Mutations in a minibinder designed against the ribonuclease P protein component

The target was the ribonuclease P protein component from Alphaproteobacteria.

Target sequence: MTGLETIPKRRDFVLVSTHGRRYAMPGLVLQMRDRGDDAGARLGITASKKIGNAVARNRAKRRLRAVADEYLACHGQPGHDYVLIARYNTNSLEWSALADSLNIALNKVQNTAASDQTATSAKNHRKTDGQKDHSA

Starting minibinder sequence: QYSEEDEKFIEMIADAIEDGLIKMEKARKENGKKGYWEIYGDDAGYNEDISIKIEQVSDNTLIFTFIIKQNGKTLTVTSTMTYPQ

Predicted starting complex, target first:
């Protein structure tokens, strides 16, 4: 049903943090990293301990997975890793508010490509491609 | 999937990010701005965004740098996370 596999290793989760883009919304933080491959999109979910005990954290993670299965699976891009972080107020938001937060955050992290379409000379005034690619 | 040690490490990253977001909201309030929630929920046409830079400085240490750019000004908050070995 969903096309989102789980991010398999801690190292990959750290790469999303160190090399990804992120956007914070009510009830969640969304992170996204371009892996540079053609494999399917992957999802990692974690939670701040500020949510509460393990029961509360697991509930928040289940709610974020459900929202992601509905909205991120259809709109996530191949070759990308996504991480959702549950926040202190994830469990207090209604489903529709979490869905709205996810949709906004997804547009924001992917809209960096949209600002790139003014990307004629705006990135560098004279360079065609002088930058080394650190794909890792 | 994740070992217990890996789950704890991943949760520590989430805590570090949340701590940084809280610090940034406090700093915005001290500068007379609305809280972080209202920035994202009230005005989607924001001019500046939040940048979180995370650097690995050793096998068990990450440095988080939180940057808000607004109206040509930059607010920076730094946090360090160390995972015991």
């Amino acid at each position: 049903m969903t096309g989102l596999e789980t991010i398999p290793k801690r190292r990959d989760f750290v790469l999303v943090s160190t090399h990804g883009r992120r956007y914070a919304m009510p009830g969640l933080v969304l992170q996204m990293r371009d892996r540079g491959d053609d494999a399917g999109a992957r999802l990692g979910i974690t939670a701040s301990k500020k949510i509460g005990n393990a029961v509360a954290r697991n509930r928040a993670k289940r709610r974020l997975r459900a929202v992601a299965d509905e909205y991120l699976a259809c709109h996530g891009q191949p070759g990308h890793d996504y991480v959702l972080i549950a926040r202190y107020n994830t469990n207090s938001l209604e489903w529709s508010a979490l869905a709205d937060s996810l949709n906004i955050a997804l547009n924001k992290v992917q809209n960096t490509a949209a600002s790139d379409q003014t990307a004629t000379s705006a990135k560098n005034h004279r360079k065609t491609d002088g930058q080394k690619d650190h794909s890792a | 999937q994740y070992s217990e040690e890996d789950e704890k490490f991943i949760e520590m990253i989430a805590d570090a990010i949340e701590d940084g977001l809280i610090k940034m909201e406090k700093a915005r309030k001290e500068n007379g701005k609305k809280g972080y929630w209202e920035i994202y929920g009230d005005d989607a046409g924001y001019n500046e965004d939040i940048s979180i830079k995370i650097e690995q400085v050793s096998d068990n240490t990450l440095i988080f740098t939180f940057i808000i750019k607004q109206n040509g000004k930059t607010l920076t908050v730094t946090s360090t996370m160390t995972y015991p070995q």

All structures were generated by a model, and their effects on binding were predicted from those interfaces rather than measured.

The first step put valine in place of the binder's Glu38, and predicted binding was essentially unchanged. Neither side chain at this loop position held a steady contact with the target. The pose shifted, with contacts gained and lost elsewhere, but the starting design remained the parent sequence.

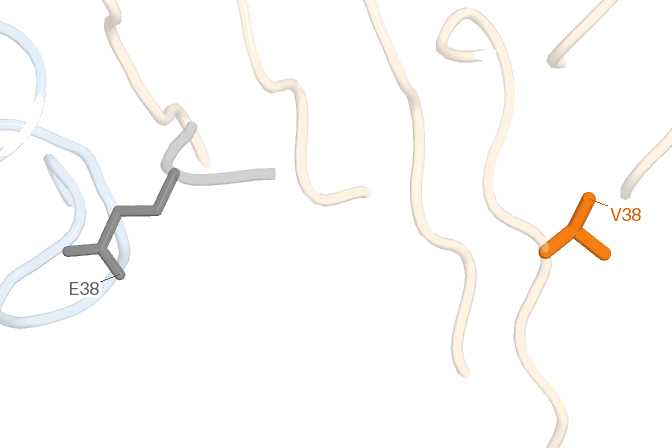
Valine in place of Glu38, with the old binder overlaid on the new pose and no target residue close enough to draw (in close-ups, old side chains are gray, new ones orange and target residues blue). In every panel, a dashed line is a polar contact in that particular model; the text goes by what most predictions agree on, which may be fewer bonds.

Aspartate in place of Tyr2 was predicted to diminish binding and was rejected. From its loop, the tyrosine had hydrogen-bonded to the backbone of the target's Ile7 and rested against Pro8 and Lys9. Aspartate made no lasting contact, probably because it is too short and lacks a ring to lay against this target loop. The binder's Asp6 also lost its salt bridge to the target's Arg10.

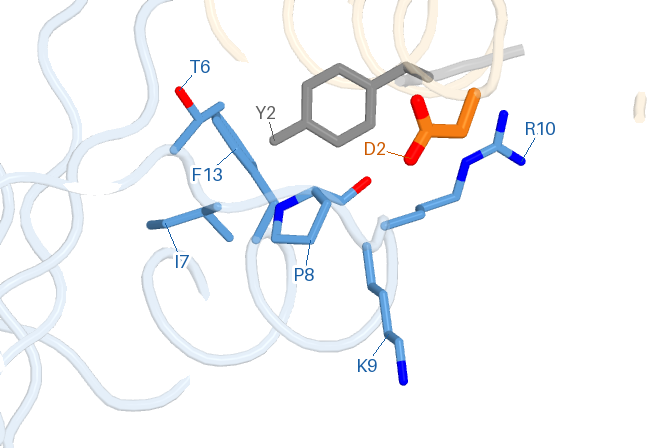
Aspartate in place of Tyr2, shown with target residues Thr6 to Arg10 and Phe13.

With valine in place of Ile52, in the binder's first strand, the design scored level with the parent sequence, which was retained. The smaller side chain still lay against the target's Arg22, although the backbone hydrogen bond to that residue was lost. Elsewhere, the binder's Glu7 gained a salt bridge to the target's Lys61.

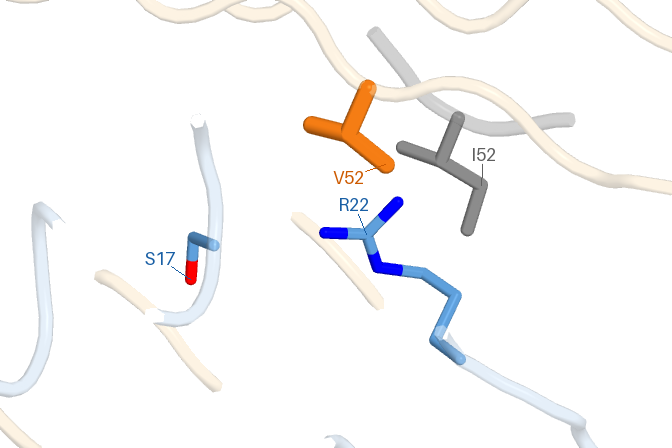
Valine in place of Ile52, shown with the target's Ser17 and Arg22.

Glutamate in place of Trp37 made no appreciable difference to predicted binding and was not kept. The loop tryptophan had leaned on the target's Pro26, whereas glutamate found no steady partner, suggesting that this contact contributed little.

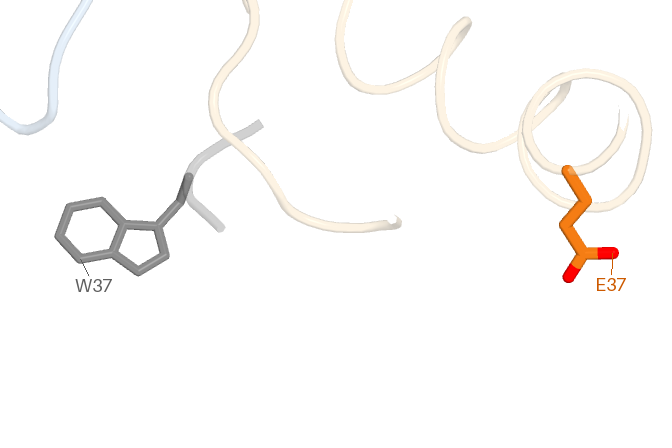
Glutamate in place of Trp37, with the old binder overlaid on the new pose and no target residue within drawing range.

The modelled interaction got stronger with glutamate in place of Ile22, in the binder's first helix. Isoleucine had only packed against the target's Lys50, while glutamate formed a salt bridge with it, a plausibly better match for a positive side chain. Binder residues Glu7, Ala14 and Glu18 also gained contacts with the target's Lys61, Ser48 and Tyr88, respectively. This variant became the parent sequence.

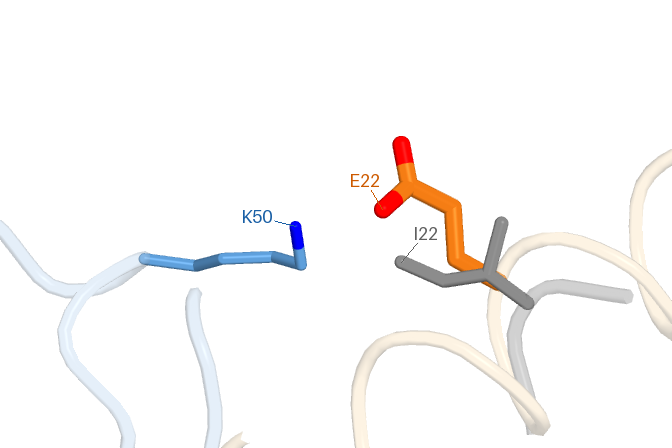
Glutamate in place of Ile22, shown with the target's Lys50.

Tryptophan in place of Ile17, on the same helix, was predicted to boost binding and was carried forward. Isoleucine had only grazed the target's Gln31 and Ile85. The larger indole ring packed against both, as well as Arg22 and Val29, apparently filling unused space over the target's strands. The pose shifted: the binder's helix added contacts with the target's Phe13, Thr46 and Lys49, while its first strand gave up contacts with Ser17 and Arg22.

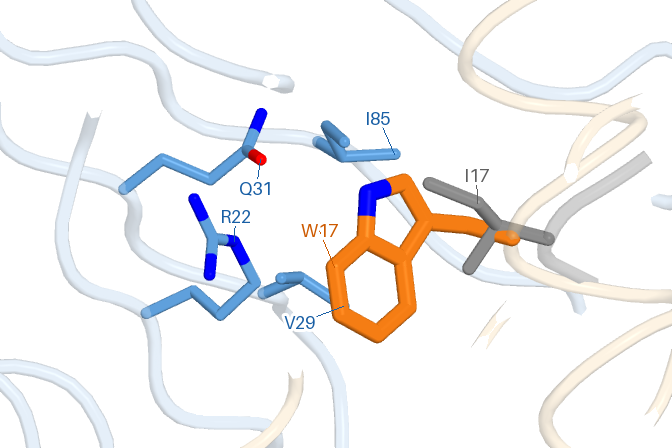
Tryptophan in place of Ile17, shown with the target's Arg22, Val29, Gln31 and Ile85.

Methionine in place of Gly45 scored about the same as the parent sequence and was set aside. The loop glycine had no steady target contact, and methionine merely brushed the target's Tyr23, probably too lightly to matter.

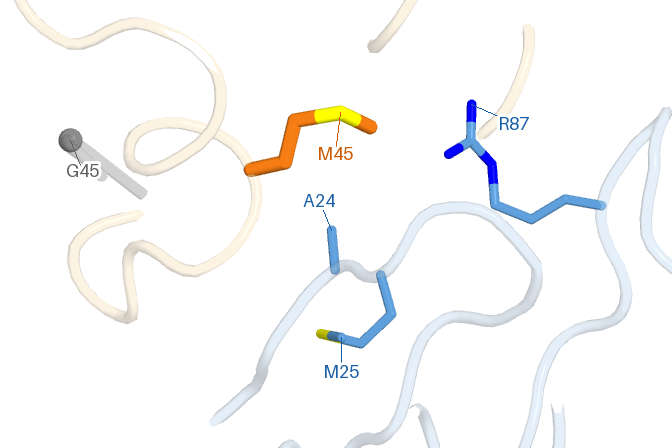
Methionine in place of Gly45, with the old binder overlaid on the new pose and the target's Ala24, Met25 and Arg87 drawn.

The next step, tyrosine in place of Glu11, made the modelled interaction far weaker and was discarded. From the first helix, glutamate had lain against the target's Lys49 and Arg57 and formed a salt bridge with the arginine. Tyrosine made only a hydrogen bond to the target's Lys61, and the binder adopted a different pose. A bulky, neutral ring seemed a poor fit for this positively charged patch.

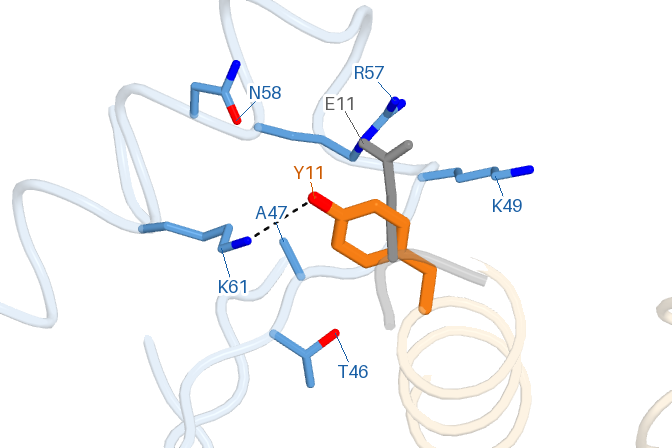
Tyrosine in place of Glu11, shown with the target's Thr46, Ala47, Lys49, Arg57, Asn58 and Lys61.

Serine in place of Asp6, early in the first helix, left predicted binding about where it was, and the parent sequence stood. Serine stayed against the target's Arg10 but could not form the aspartate's salt bridge. That charge pair therefore appeared dispensable, and its loss probably did not account for the earlier result at Tyr2.

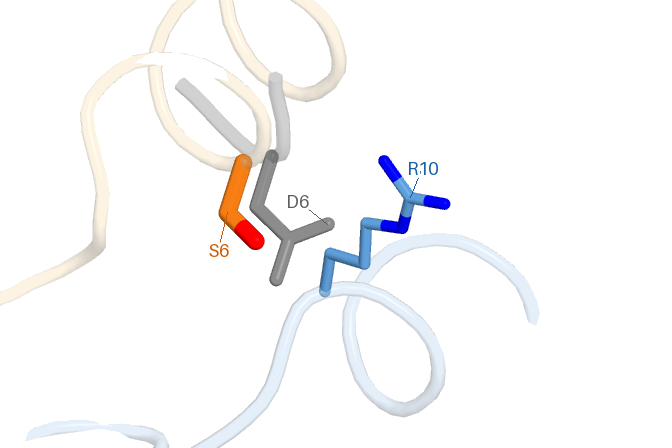
Serine in place of Asp6, shown with the target's Arg10.

Tryptophan in place of Tyr46 was likewise neutral in the predictions and was not adopted. The loop tyrosine had only skimmed the target's Tyr23 and Ala24, and the larger ring settled on no target residue, so little was lost or gained.

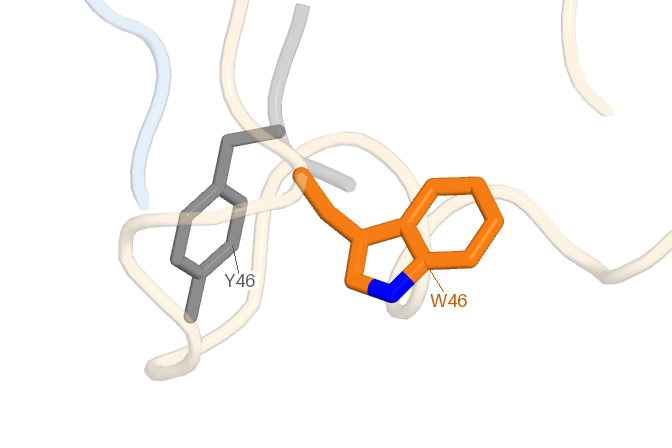
Tryptophan in place of Tyr46, with the old binder overlaid on the new pose and no target residue near enough to show.

With aspartate in place of Leu21, in the first helix, the design scored far below the parent sequence and was dropped. Leucine had packed against the target's Ala24 and Arg87. Aspartate formed salt bridges with the target's Arg22 and Arg87, but the pose shifted. The binder's Trp17 gained a hydrogen bond to the target's Ser17 while leaving Val29, and Glu11 stopped packing against the target's Lys49 and Arg57. The new charge pairs apparently could not make up for the lost nonpolar contact and the displaced helix.

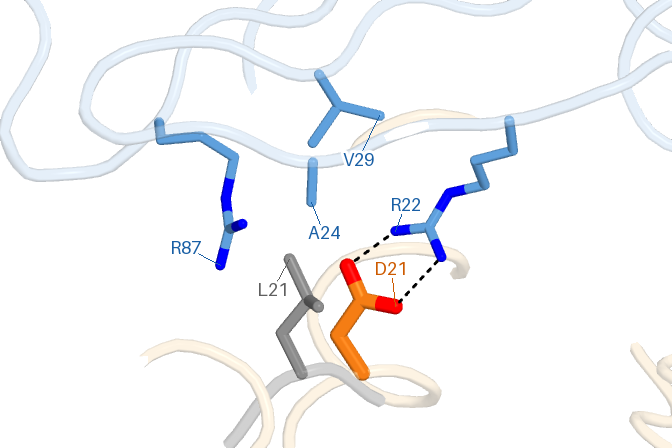
Aspartate in place of Leu21, shown with the target's Arg22, Ala24, Val29 and Arg87.

Isoleucine in place of Gly45 brought no real change in predicted binding and was not retained. It gave the previously uninvolved loop position a faint contact with the target's Ala24, while a shift in pose took the binder's Trp37 off the target's Pro26. Like methionine, it suggested that hydrophobic bulk here had little to engage.

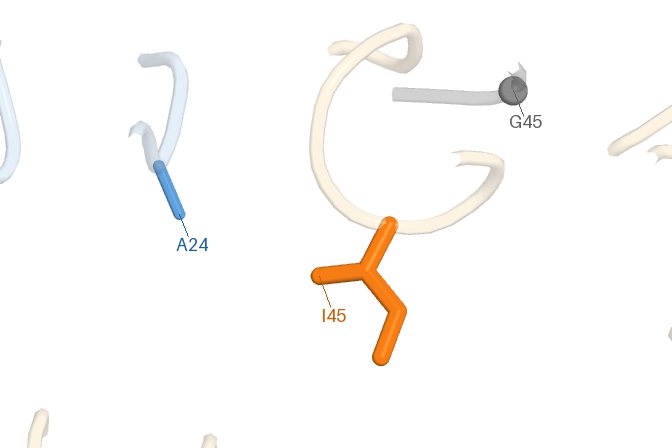
Isoleucine in place of Gly45, with the old binder overlaid on the new pose and the target's Ala24 drawn.

Methionine in place of Leu75 scored on a par with the parent sequence, which was kept. Neither residue, in the binder's third strand, was in steady contact with the target.

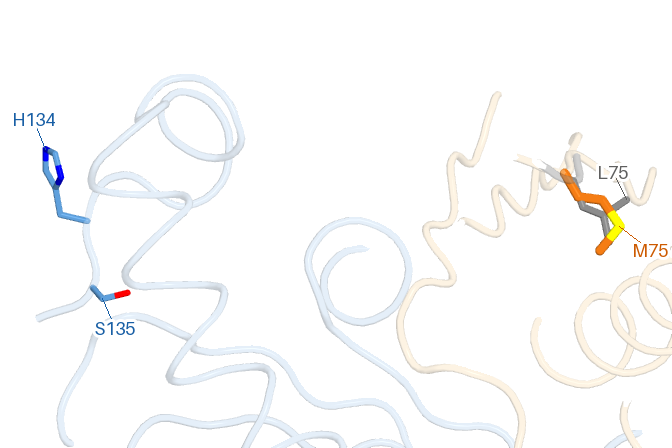
Methionine in place of Leu75, shown with the target's His134 and Ser135.

Leucine in place of Phe9, in the first helix, was predicted to diminish binding and was not taken forward. Both side chains lay against the target's Arg10 and Val14, so the direct contacts did not explain the result. The cost may have come from a shift in pose, in which binder residues Ile10, Glu11 and Glu18 lost packing against the target's Arg10, Arg57 and Ser48, respectively.

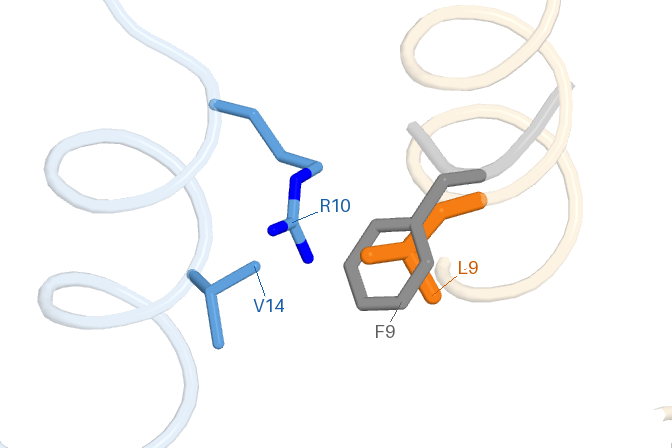
Leucine in place of Phe9, shown with the target's Arg10 and Val14.

Tyrosine in place of Asn47 left the modelled interaction about as strong as before, and the parent sequence was unchanged. Old and new loop residues alike made only glancing contact with the target's Arg22 and Tyr23.

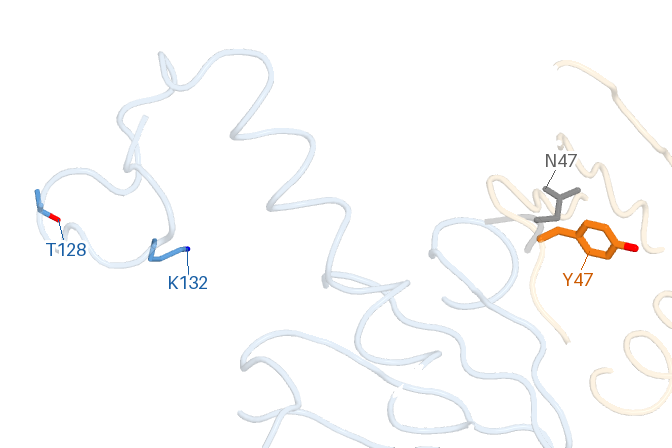
Tyrosine in place of Asn47, shown with the target's Thr128 and Lys132.

The following step combined threonine in place of Phe9, asparagine in place of Asp43 and threonine in place of Val57, and it scored above the parent sequence. Thr9 gave up the phenylalanine's contact with the target's Val14 but stayed against Arg10 and added a hydrogen bond to it, which leucine's side chain could not have made. Positions 43, in a loop, and 57, in the first strand, had no steady target contact before or after.

In the shifted pose, the binder's Trp17 hydrogen-bonded to the target's Gln31 and Ile54 returned to the target's Ser17. The binder's Ile52 took over from Ile50 the backbone hydrogen bond to the target's Arg22, while Glu11 lost its packing against the target's Arg57. All three mutations were kept, and none could be credited individually.

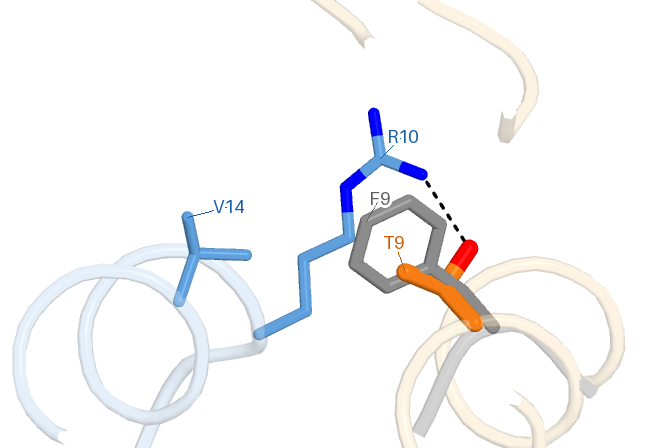
Threonine in place of Phe9, shown with the target's Arg10 and Val14.

This variant was the best overall, scoring far above the starting design with a confidently predicted interface. Its new residues were Thr9, Trp17, Glu22, Asn43 and Thr57.

Final minibinder sequence: QYSEEDEKTIEMIADAWEDGLEKMEKARKENGKKGYWEIYGDNAGYNEDISIKIEQTSDNTLIFTFIIKQNGKTLTVTSTMTYPQ

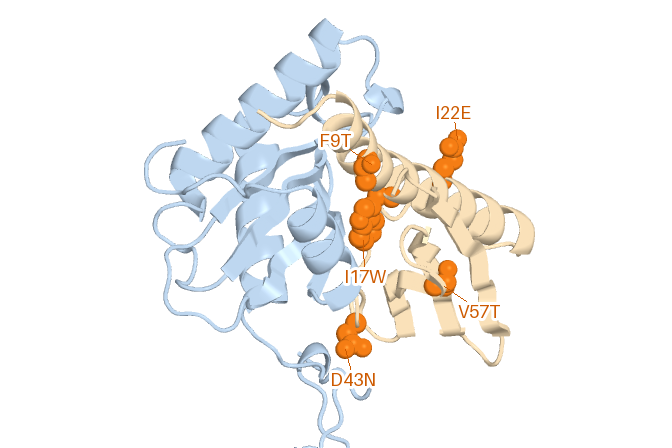
The whole final complex, with the target in pale blue, the binder in pale orange and side chains that differ from the start as orange spheres.

Overall, the predictions favored an interface carried mainly by the binder's first helix. They favored a large aromatic at position 17, over the target's Arg22, Val29, Gln31 and Ile85, and an acid at position 22, facing the target's Lys50. In the final model, the binder's Glu7 and Glu18 paired with the target's Lys61 and Arg87, and Asp15 hydrogen-bonded to the target's Ser48 and Lys49. The binder's Ile10, Ile13 and Ala14 supplied nonpolar packing across the target's Phe13 and Thr46 to Ser48. On either side, Tyr2 held the target's N-terminal loop, and Ile52 and Ile54 covered the target's Ser17, Thr18 and Arg22. Position 9 accommodated phenylalanine or, alongside two other mutations, a hydrogen-bonding threonine.

The predictions disfavored aspartate in place of Tyr2 and leucine in place of Phe9. They weighed most heavily against tyrosine in place of Glu11 and aspartate in place of Leu21, although neither original residue was among the final model's main contacts. Mutations in the binder's loop positions from 37 to 47 made little difference when tried singly. On this positively charged surface, the models favored acids that met lysine or arginine without disturbing the packing around them.